# Minibinder edits against a halobacterial nuclear transport factor 2 family protein

Target sequence: MATLQAATTSNGVTVIDVQAVRELCESYCFGTLDWEVDDNDRLSIWGYDAFEVYGRRENGLPDYEAGQRTHEFLRALATYVEEDDELDIQTAGFTKCRFPVLASRYVVRHGDVLRADLRTLEPIED

Starting binder sequence: GNIPEDYEALKNMSEDELLDLMERMISEMKEEAARSPRSPKSPGAPSPAALSFLFEIVERILELRAQ

Here is the predicted structure of the unmutated complex.
């Protein structure tokens, strides 16, 4: 019943501390989404899943019981985004029963994270 | 202003047709990504243009549901 059909993509955002960003990303679980920091110090996130970030359980699997940590991850990431750049993460999809549809966008700037569920950006909330 | 022909077609589709289109687009994107891997580690990323069009589809579905 909870089968999701979704796609997530981002641009490549320049980061100011590649090692810190790798350690940050490695400390979270992104489901089936991939992330990469390329040779130009740009972070990208993409895949065929919703953009939902979780912590790790002791066995290394996502800690779904603790709930999403998406905003926590994005706030931490924002400190490493270059001041003249931004990461724009977009997701679209729907569930198997077709009632819920998903369209979301996160924009991560240096020190700031915004969200829109379609067109309007707003600062994220706790 | 001008409305792209793809966006004009969306306004004439039913909710079921829009959902069928989304499912087909995502399936085709996944198949293409699997055929053209970006690296040894991962498949190709969904294109930003494809995501933008999917956003328009979701917007149209939500408009129909609000009627």
């Amino acid at each position: 019943m909870a089968t999701l059909q979704a796609a997530t993509t981002s641009n490549g955002v320049t980061v100011i501390d590649v090692q810190a960003v790798r350690e940050l990303c490695e400390s979270y679980c992104f489901g089936t989404l991939d992330w990469e920091v390329d040779d130009n110090d740009r972070l990208s996130i993409w895949g065929y899943d919703a953009f939902e970030v979780y912590g790790r359980r002791e066995n290394g699997l996502p800690d779904y019981e603790a709930g999403q940590r998406t905003h926590e991850f994005l706030r931490a990431l924002a400190t490493y985004v270059e001041e003249d750049d931004e990461l724009d993460i977009q997701t679209a999809g729907f569930t198997k029963c077709r009632f819920p549809v998903l369209a979301s966008r996160y924009v991560v700037r240096h020190g700031d994270v915004l969200r829109a569920d379609l067109r309007t950006l707003e600062p994220i909330e706790d | 202003g001008n409305i792209p022909e793809d966006y004009e077609a969306l306004k004439n589709m039913s909710e079921d047709e829009l959902l069928d289109l989304m499912e087909r687009m995502i399936s085709e994107m996944k198949e293409e990504a699997a055929r053209s891997p970006r690296s040894p580690k991962s498949p190709g990323a969904p294109s930003p243009a494809a995501l933008s069009f999917l956003f328009e589809i979701v917007e149209r579905i939500l408009e129909l549901r609000a009627q």

The target was a nuclear transport factor 2 family protein from Halobacteria, possibly a single domain of it. The 67-residue binder started out across a set of the target's strands and their neighbouring loops. Its second helix ran from the target's Phe94 and Arg98 to Tyr48, a proline-rich loop lay against the target's Trp46, and its third helix covered the target's strands around Ala92 and Val101.

All structures and outcomes here came from prediction, not measurement, and real binding may differ. Each design was compared with the reference, meaning the best design up to that point, and its edits were kept only if it became the new reference.

## The binder's loop and the start of helix 3

A design with proline in place of the binder's Leu51 came out far behind in the prediction. Leucine had rested on the target's Ala7, Thr9 and Gln90 to Ala92, whereas the variant could not be placed reliably. Proline lacks both leucine's reach and a backbone NH, so it may have disturbed the packing or the helix.

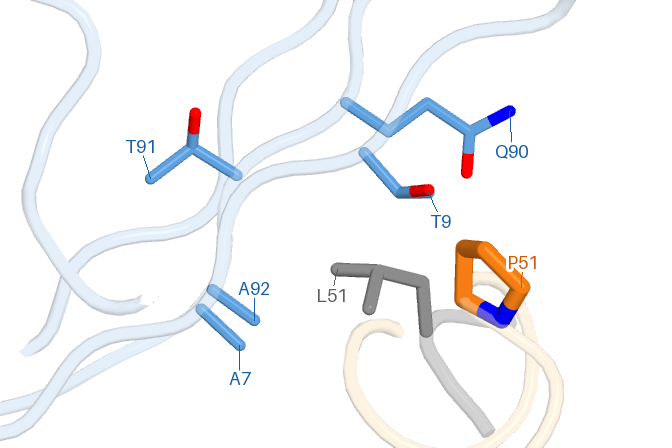
Proline in place of Leu51, laid onto the earlier pose near the target's Ala7, Thr9 and Gln90 to Ala92, with the old side chain gray, the new one orange and target residues blue. Throughout, dashed lines are the polar contacts of just the one model drawn; some don't hold up in repeat predictions, and the text doesn't count them.

With lysine in place of Pro43 and glutamine in place of Pro46, the binder fell far behind. Both prolines had made backbone hydrogen bonds, to the target's Trp46 and Thr9 respectively, and Pro46 had nestled among Ala7 to Thr9, Trp46 and Tyr48. In a shifted pose, lysine only grazed the target's Asp34, while glutamine hydrogen-bonded to Thr32, Asp34 and Tyr48. Removing two rigid residues may have loosened the loop.

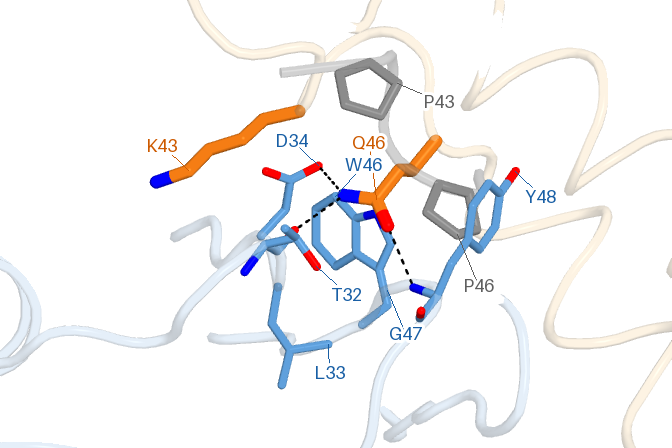
Lysine in place of Pro43 and glutamine in place of Pro46 near the target's Asp34, Trp46 and Tyr48, with the old binder laid onto the new pose.

Serine in place of Pro46, on its own, came out behind. It hydrogen-bonded to the target's Trp46 and still touched Tyr48, but left the Ala7 to Thr9 strand as the pose moved. New polar bonds apparently did not replace the ring's fit.

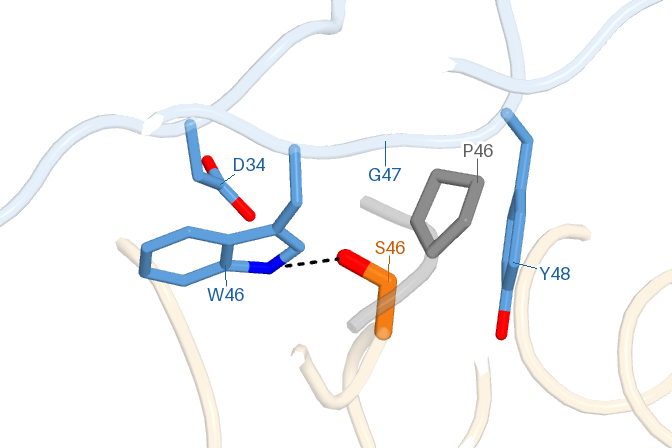
Serine in place of Pro46 near the target's Trp46 and Tyr48, with the old binder laid onto the new pose.

The prediction put valine in place of Pro46 far behind, with no dependable binding pose. Valine is nonpolar and close to proline in size, which suggested that this spot needed the ring's shape or backbone constraint.

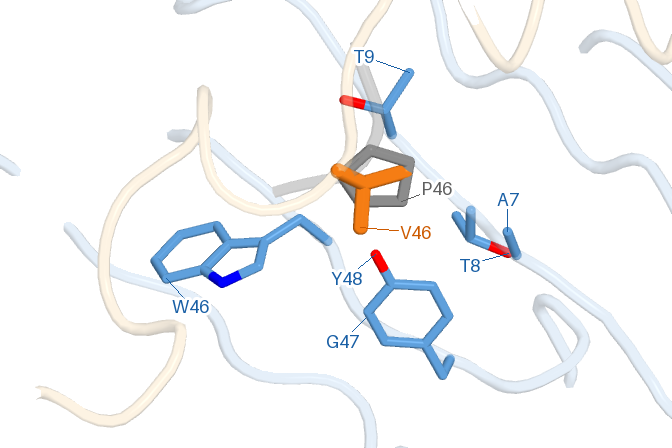
Valine in place of Pro46, with the target's Ala7 to Thr9 and Trp46 to Tyr48.

Phenylalanine in place of Leu51 also left the binder far behind and without a settled position. The aromatic ring was probably too bulky for the space over the target's Thr9 and Gln90 to Ala92.

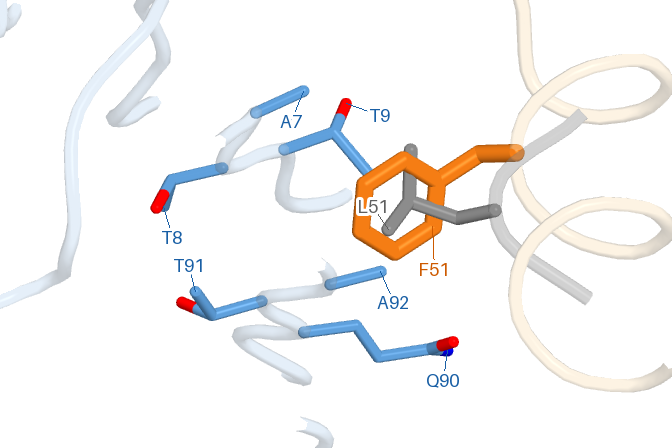
Phenylalanine in place of Leu51, with the target's Ala7 to Thr9 and Gln90 to Ala92.

## Helix 2 along the target's Gln5 and Phe94

Aspartate in place of Glu23 came out ahead in the prediction and became the reference. Glutamate had lain against the target's Phe94 and formed a salt bridge with Arg98. The shorter acid kept Phe94, paired with Lys96 instead, and hydrogen-bonded to Gln5. The binder's Ser27 and Lys30 also gained bonds to Gln5, and Ile26 moved from Phe94 onto it. One methylene less seemed to let the helix settle against that strand.

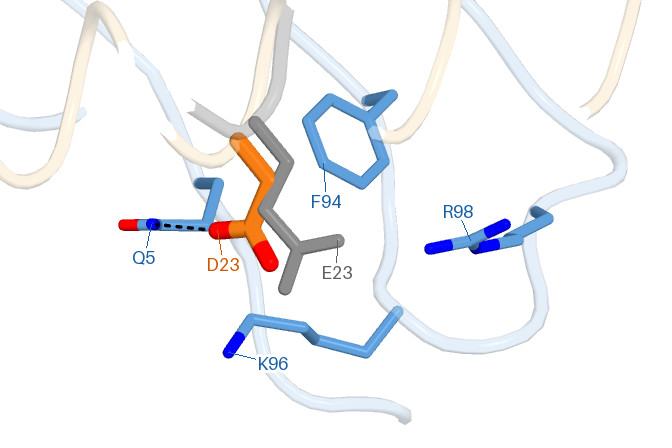
Aspartate in place of Glu23, with the target's Gln5, Phe94, Lys96 and Arg98.

A design carrying leucine in place of Ile26 came out behind. Isoleucine had sat on the target's Gln5 and Ala6, and leucine reached Ala7 and Phe94 as well. However, the binder's Asp23 lost its salt bridge, Ser27 its hydrogen bond and Leu19 its contact with Phe94. The different branching may have nudged the helix out of position.

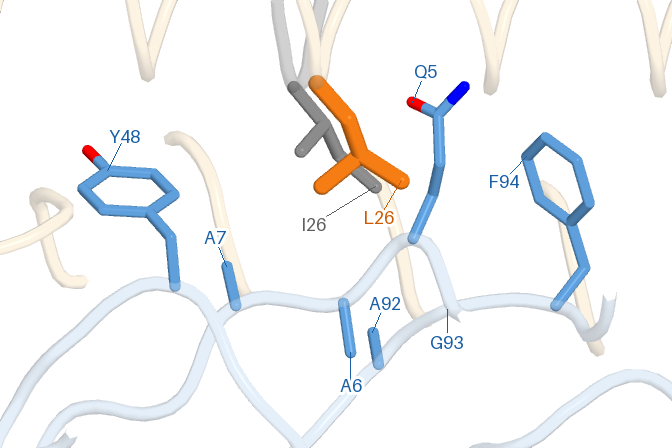
Leucine in place of Ile26, with the target's Gln5 to Ala7 and Phe94.

Phenylalanine in place of Leu19 finished level with the reference. It stayed on the target's Phe94 and traded Arg98 for Val101, so there appeared to be room for a ring but no reward for one.

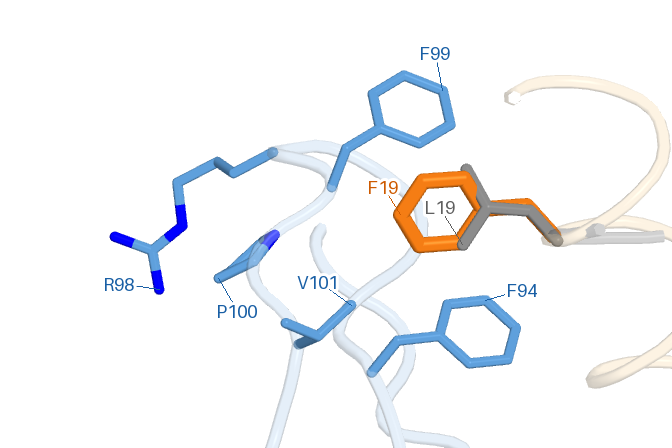
Phenylalanine in place of Leu19, with the target's Phe94, Arg98 and Val101.

Serine in place of Ile26, together with isoleucine in place of Met29, ended far behind. The original residues had covered the target's Gln5 and Ala6, and Tyr48, respectively, and the variant had no trustworthy pose. Lost nonpolar bulk at 26 or added branching at 29 could have been responsible.

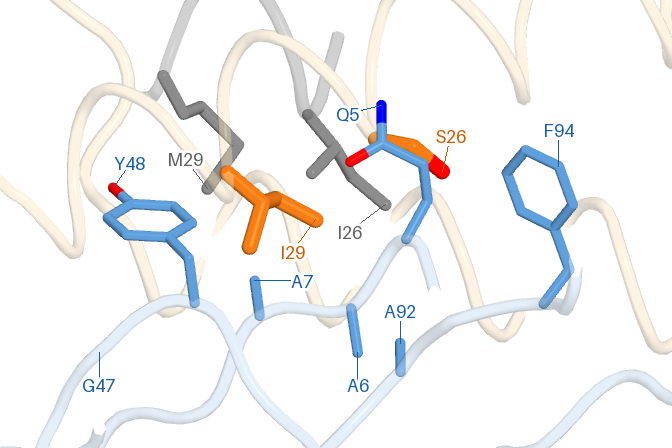
Serine in place of Ile26 and isoleucine in place of Met29, laid onto the earlier pose near the target's Gln5, Ala6 and Tyr48.

## Helix 3 across the target's strands

Valine in place of Leu51 and isoleucine in place of Phe55 together came out ahead, and both were carried forward. Valine kept the target's Thr9, Gln90 and Thr91. Isoleucine kept Gln90, Thr91 and Ala103 but gave up Ser104 and Leu118, the latter now touched by the binder's Leu62. Neither new residue reached the target's Ala92. Compact side chains may have seated the helix better despite touching less, though neither edit was tested alone.

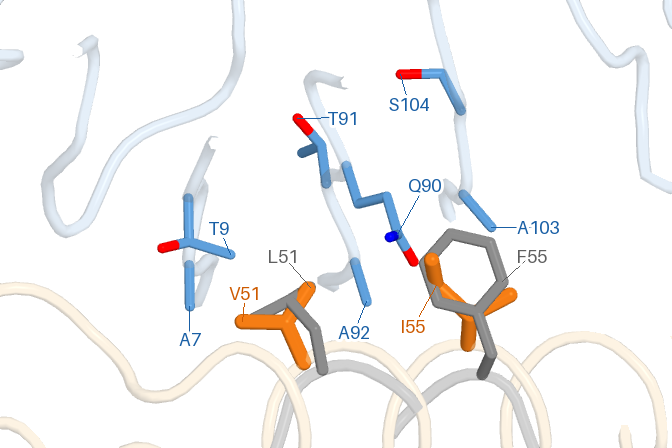
Valine in place of Leu51 and isoleucine in place of Phe55, with the target's Thr9, Gln90 to Ala92 and Ala103.

Glutamine in place of Glu59 made no real difference to the prediction. Both leaned on the target's Leu118, and the starting design's salt bridge from this position to the target's Arg119 was already gone, so the negative charge seemed dispensable.

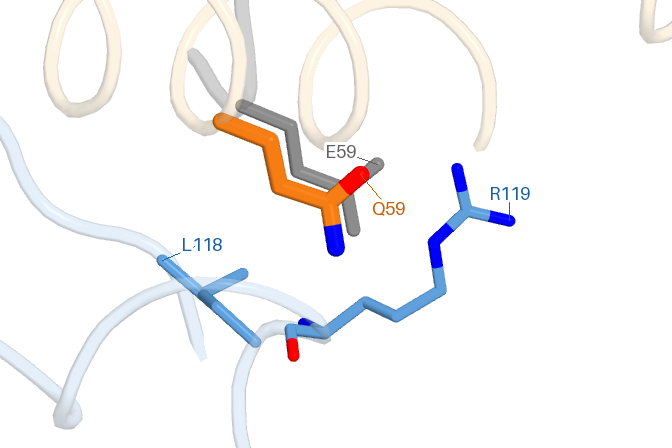
Glutamine in place of Glu59, with the target's Leu118 and Arg119.

## The rim and the loop near the target's Trp46

With glutamate in place of Asp16, the design held even. The longer acid turned a glancing contact with the target's Arg98 into a salt bridge, but such pairs at an interface's edge compete with water and often add little.

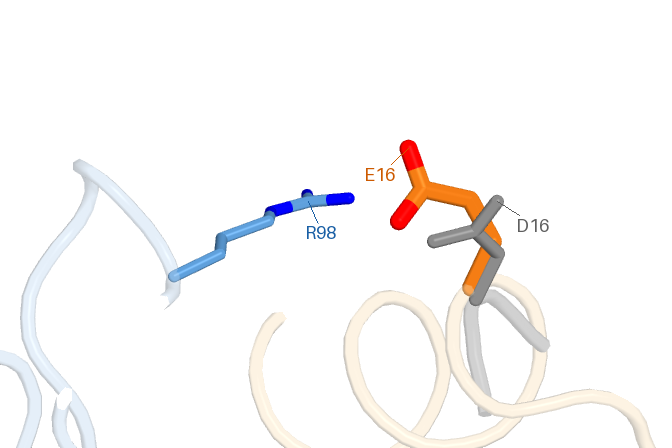
Glutamate in place of Asp16, with the target's Arg98.

Asparagine in place of Lys41 moved the binder ahead in the prediction and gave a new reference. Neither residue touched the target consistently, but the loop's contacts changed. The binder's Arg38 gained a salt bridge to the target's Asp34, and Pro40 settled on the target's Ser44 and Trp46. Meanwhile, the binder's Pro43 and Met29 lost backbone hydrogen bonds and Ala45 eased off Trp46. The benefit was presumably indirect, through the loop's shape.

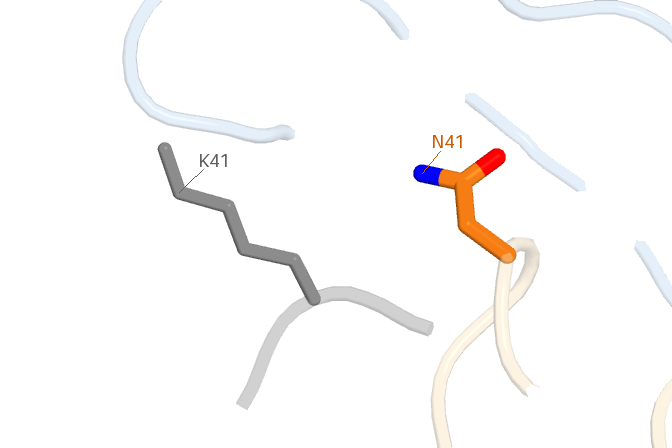
Asparagine in place of Lys41, with the old binder laid onto the new pose and no target residue near enough to draw.

Glycine in place of Asp16 came out neither ahead nor behind. Like aspartate, it only brushed the target's Arg98, another sign that this position contributed little.

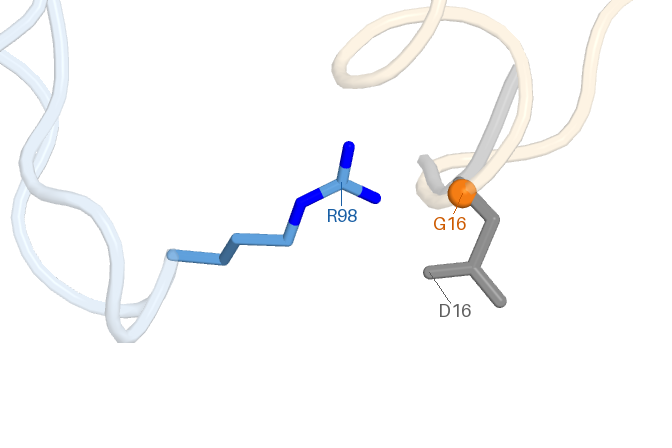
Glycine in place of Asp16, with the target's Arg98.

A design with lysine in place of Met29 roughly tied with the reference. Lysine lay against the target's Tyr48 as methionine had, its long carbon chain probably serving the same purpose.

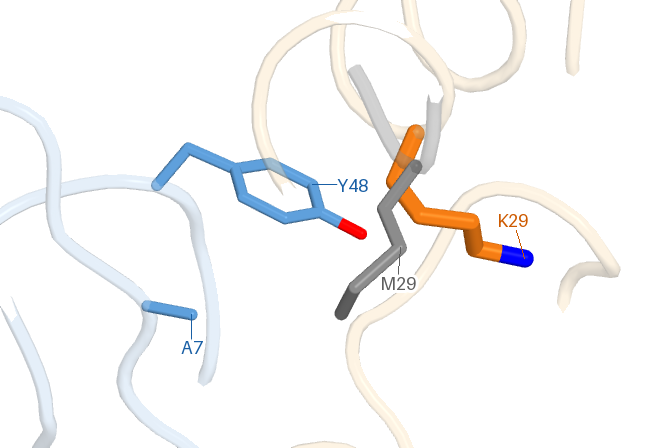
Lysine in place of Met29, with the target's Ala7 and Tyr48.

## Helix 3 and the contacts around it

Alanine in place of Val51, paired with lysine in place of Glu63, came out behind. Valine had been in contact with the target's Ala7, Thr9, Gln90 and Thr91, whereas alanine hardly reached that surface. Position 63 made no lasting contact in either form, so lost packing was the likelier cause, although the charge reversal could have contributed.

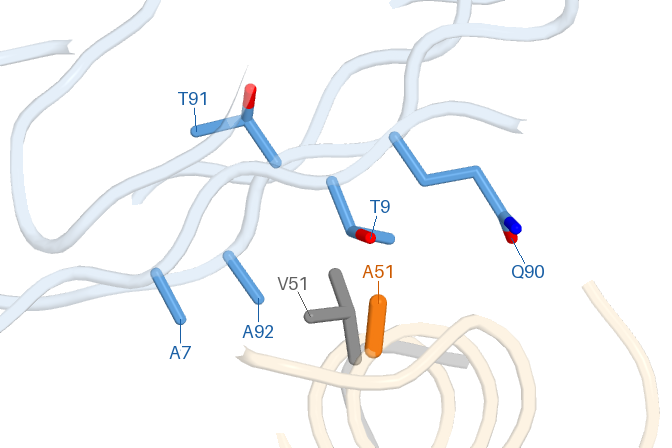
Alanine in place of Val51, with the target's Ala7, Thr9 and Gln90 to Ala92.

Combining valine in place of Met29 with lysine in place of Glu59 put the design far behind. Valine still met the target's Tyr48, and lysine rested on Leu118, which glutamate had only skimmed. Yet the binder's Leu19, Asp23 and Ser27 lost their links to the target's Phe94, Lys96 and Gln5. Branching at 29 may have disturbed helix 2, or a positive charge may have been unwelcome near the target's Arg119.

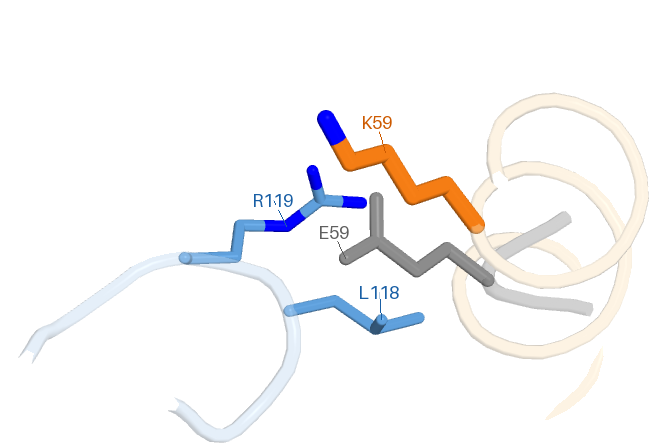
Lysine in place of Glu59, with the target's Leu118 and Arg119.

Arginine in place of Ala45 fell behind in the prediction. Where alanine had scarcely touched the target, arginine formed a salt bridge with Glu36, hydrogen-bonded to Ser44 and lay on Trp46. The binder's Pro40 lost its hold on Ser44 and Trp46, and Arg38 its salt bridge, so the newcomer appeared to displace a better arrangement.

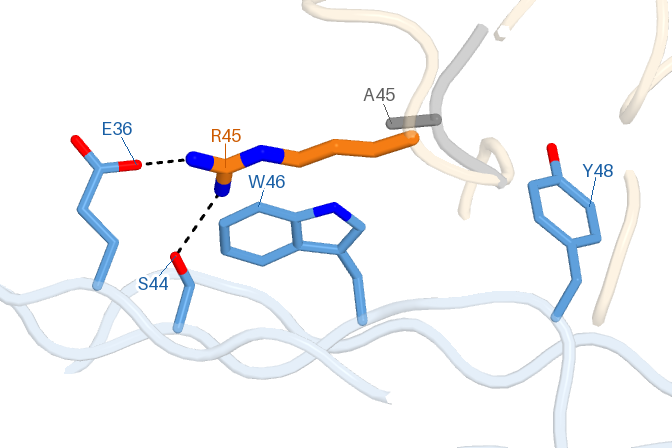
Arginine in place of Ala45, with the target's Glu36, Ser44, Trp46 and Tyr48.

Serine in place of Val51 with methionine in place of Arg65 came out far behind. Serine retained only the target's Thr9. Arginine had hydrogen-bonded to the backbone of the target's Arg98 and Phe99 and rested on Phe99, whereas methionine, unable to donate such bonds, touched Leu121 instead. Both ends of helix 3 lost contacts, and either loss could have mattered.

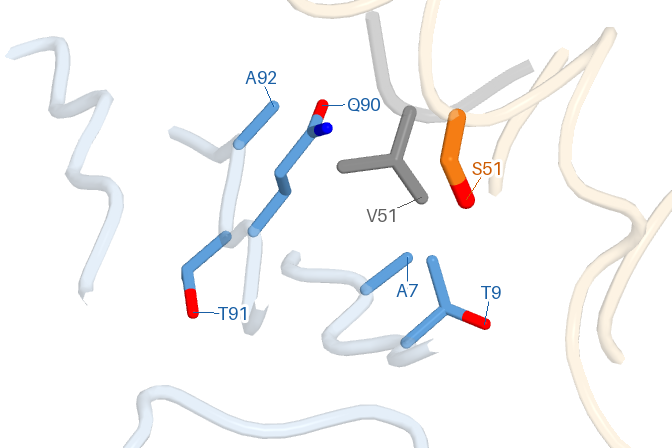
Serine in place of Val51, with the target's Ala7, Thr9 and Gln90 to Ala92.

## What the predictions favor at this site

The best design carried aspartate in place of Glu23, asparagine in place of Lys41, valine in place of Leu51 and isoleucine in place of Phe55. It came out far ahead of the start, with a confidently predicted interface.

Final binder sequence: GNIPEDYEALKNMSEDELLDLMDRMISEMKEEAARSPRSPNSPGAPSPAAVSFLIEIVERILELRAQ

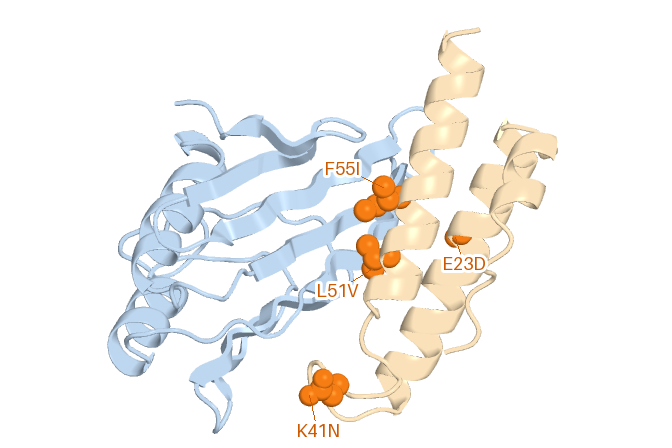
The whole final complex, with the target pale blue, the binder pale orange and side chains that differ from the start as orange spheres.

On helix 2, the predictions favored a short acid at 23 between the target's Gln5 and Lys96, isoleucine at 26, a large nonpolar residue at 19 against the target's Phe94, and a long, unbranched side chain at 29 against its Tyr48. In the loop, they favored proline at 46, asparagine over lysine at 41, and alanine over arginine at 45, leaving the target's Trp46 to the binder's Pro40.

On helix 3, they favored medium-sized aliphatic residues at 51 and 55. The binder's Val58, Ile61 and Leu62 covered the target's Val101 but were never varied, and Arg65 looked worth keeping, though it was changed only in a pair. Position 16 tolerated change, and 59 did not need its negative charge. The edits to avoid, by these predictions, were replacing Pro46, putting proline, an aromatic ring or probably a very small residue at 51, and adding contacts that displaced those around the target's Gln5 and Trp46.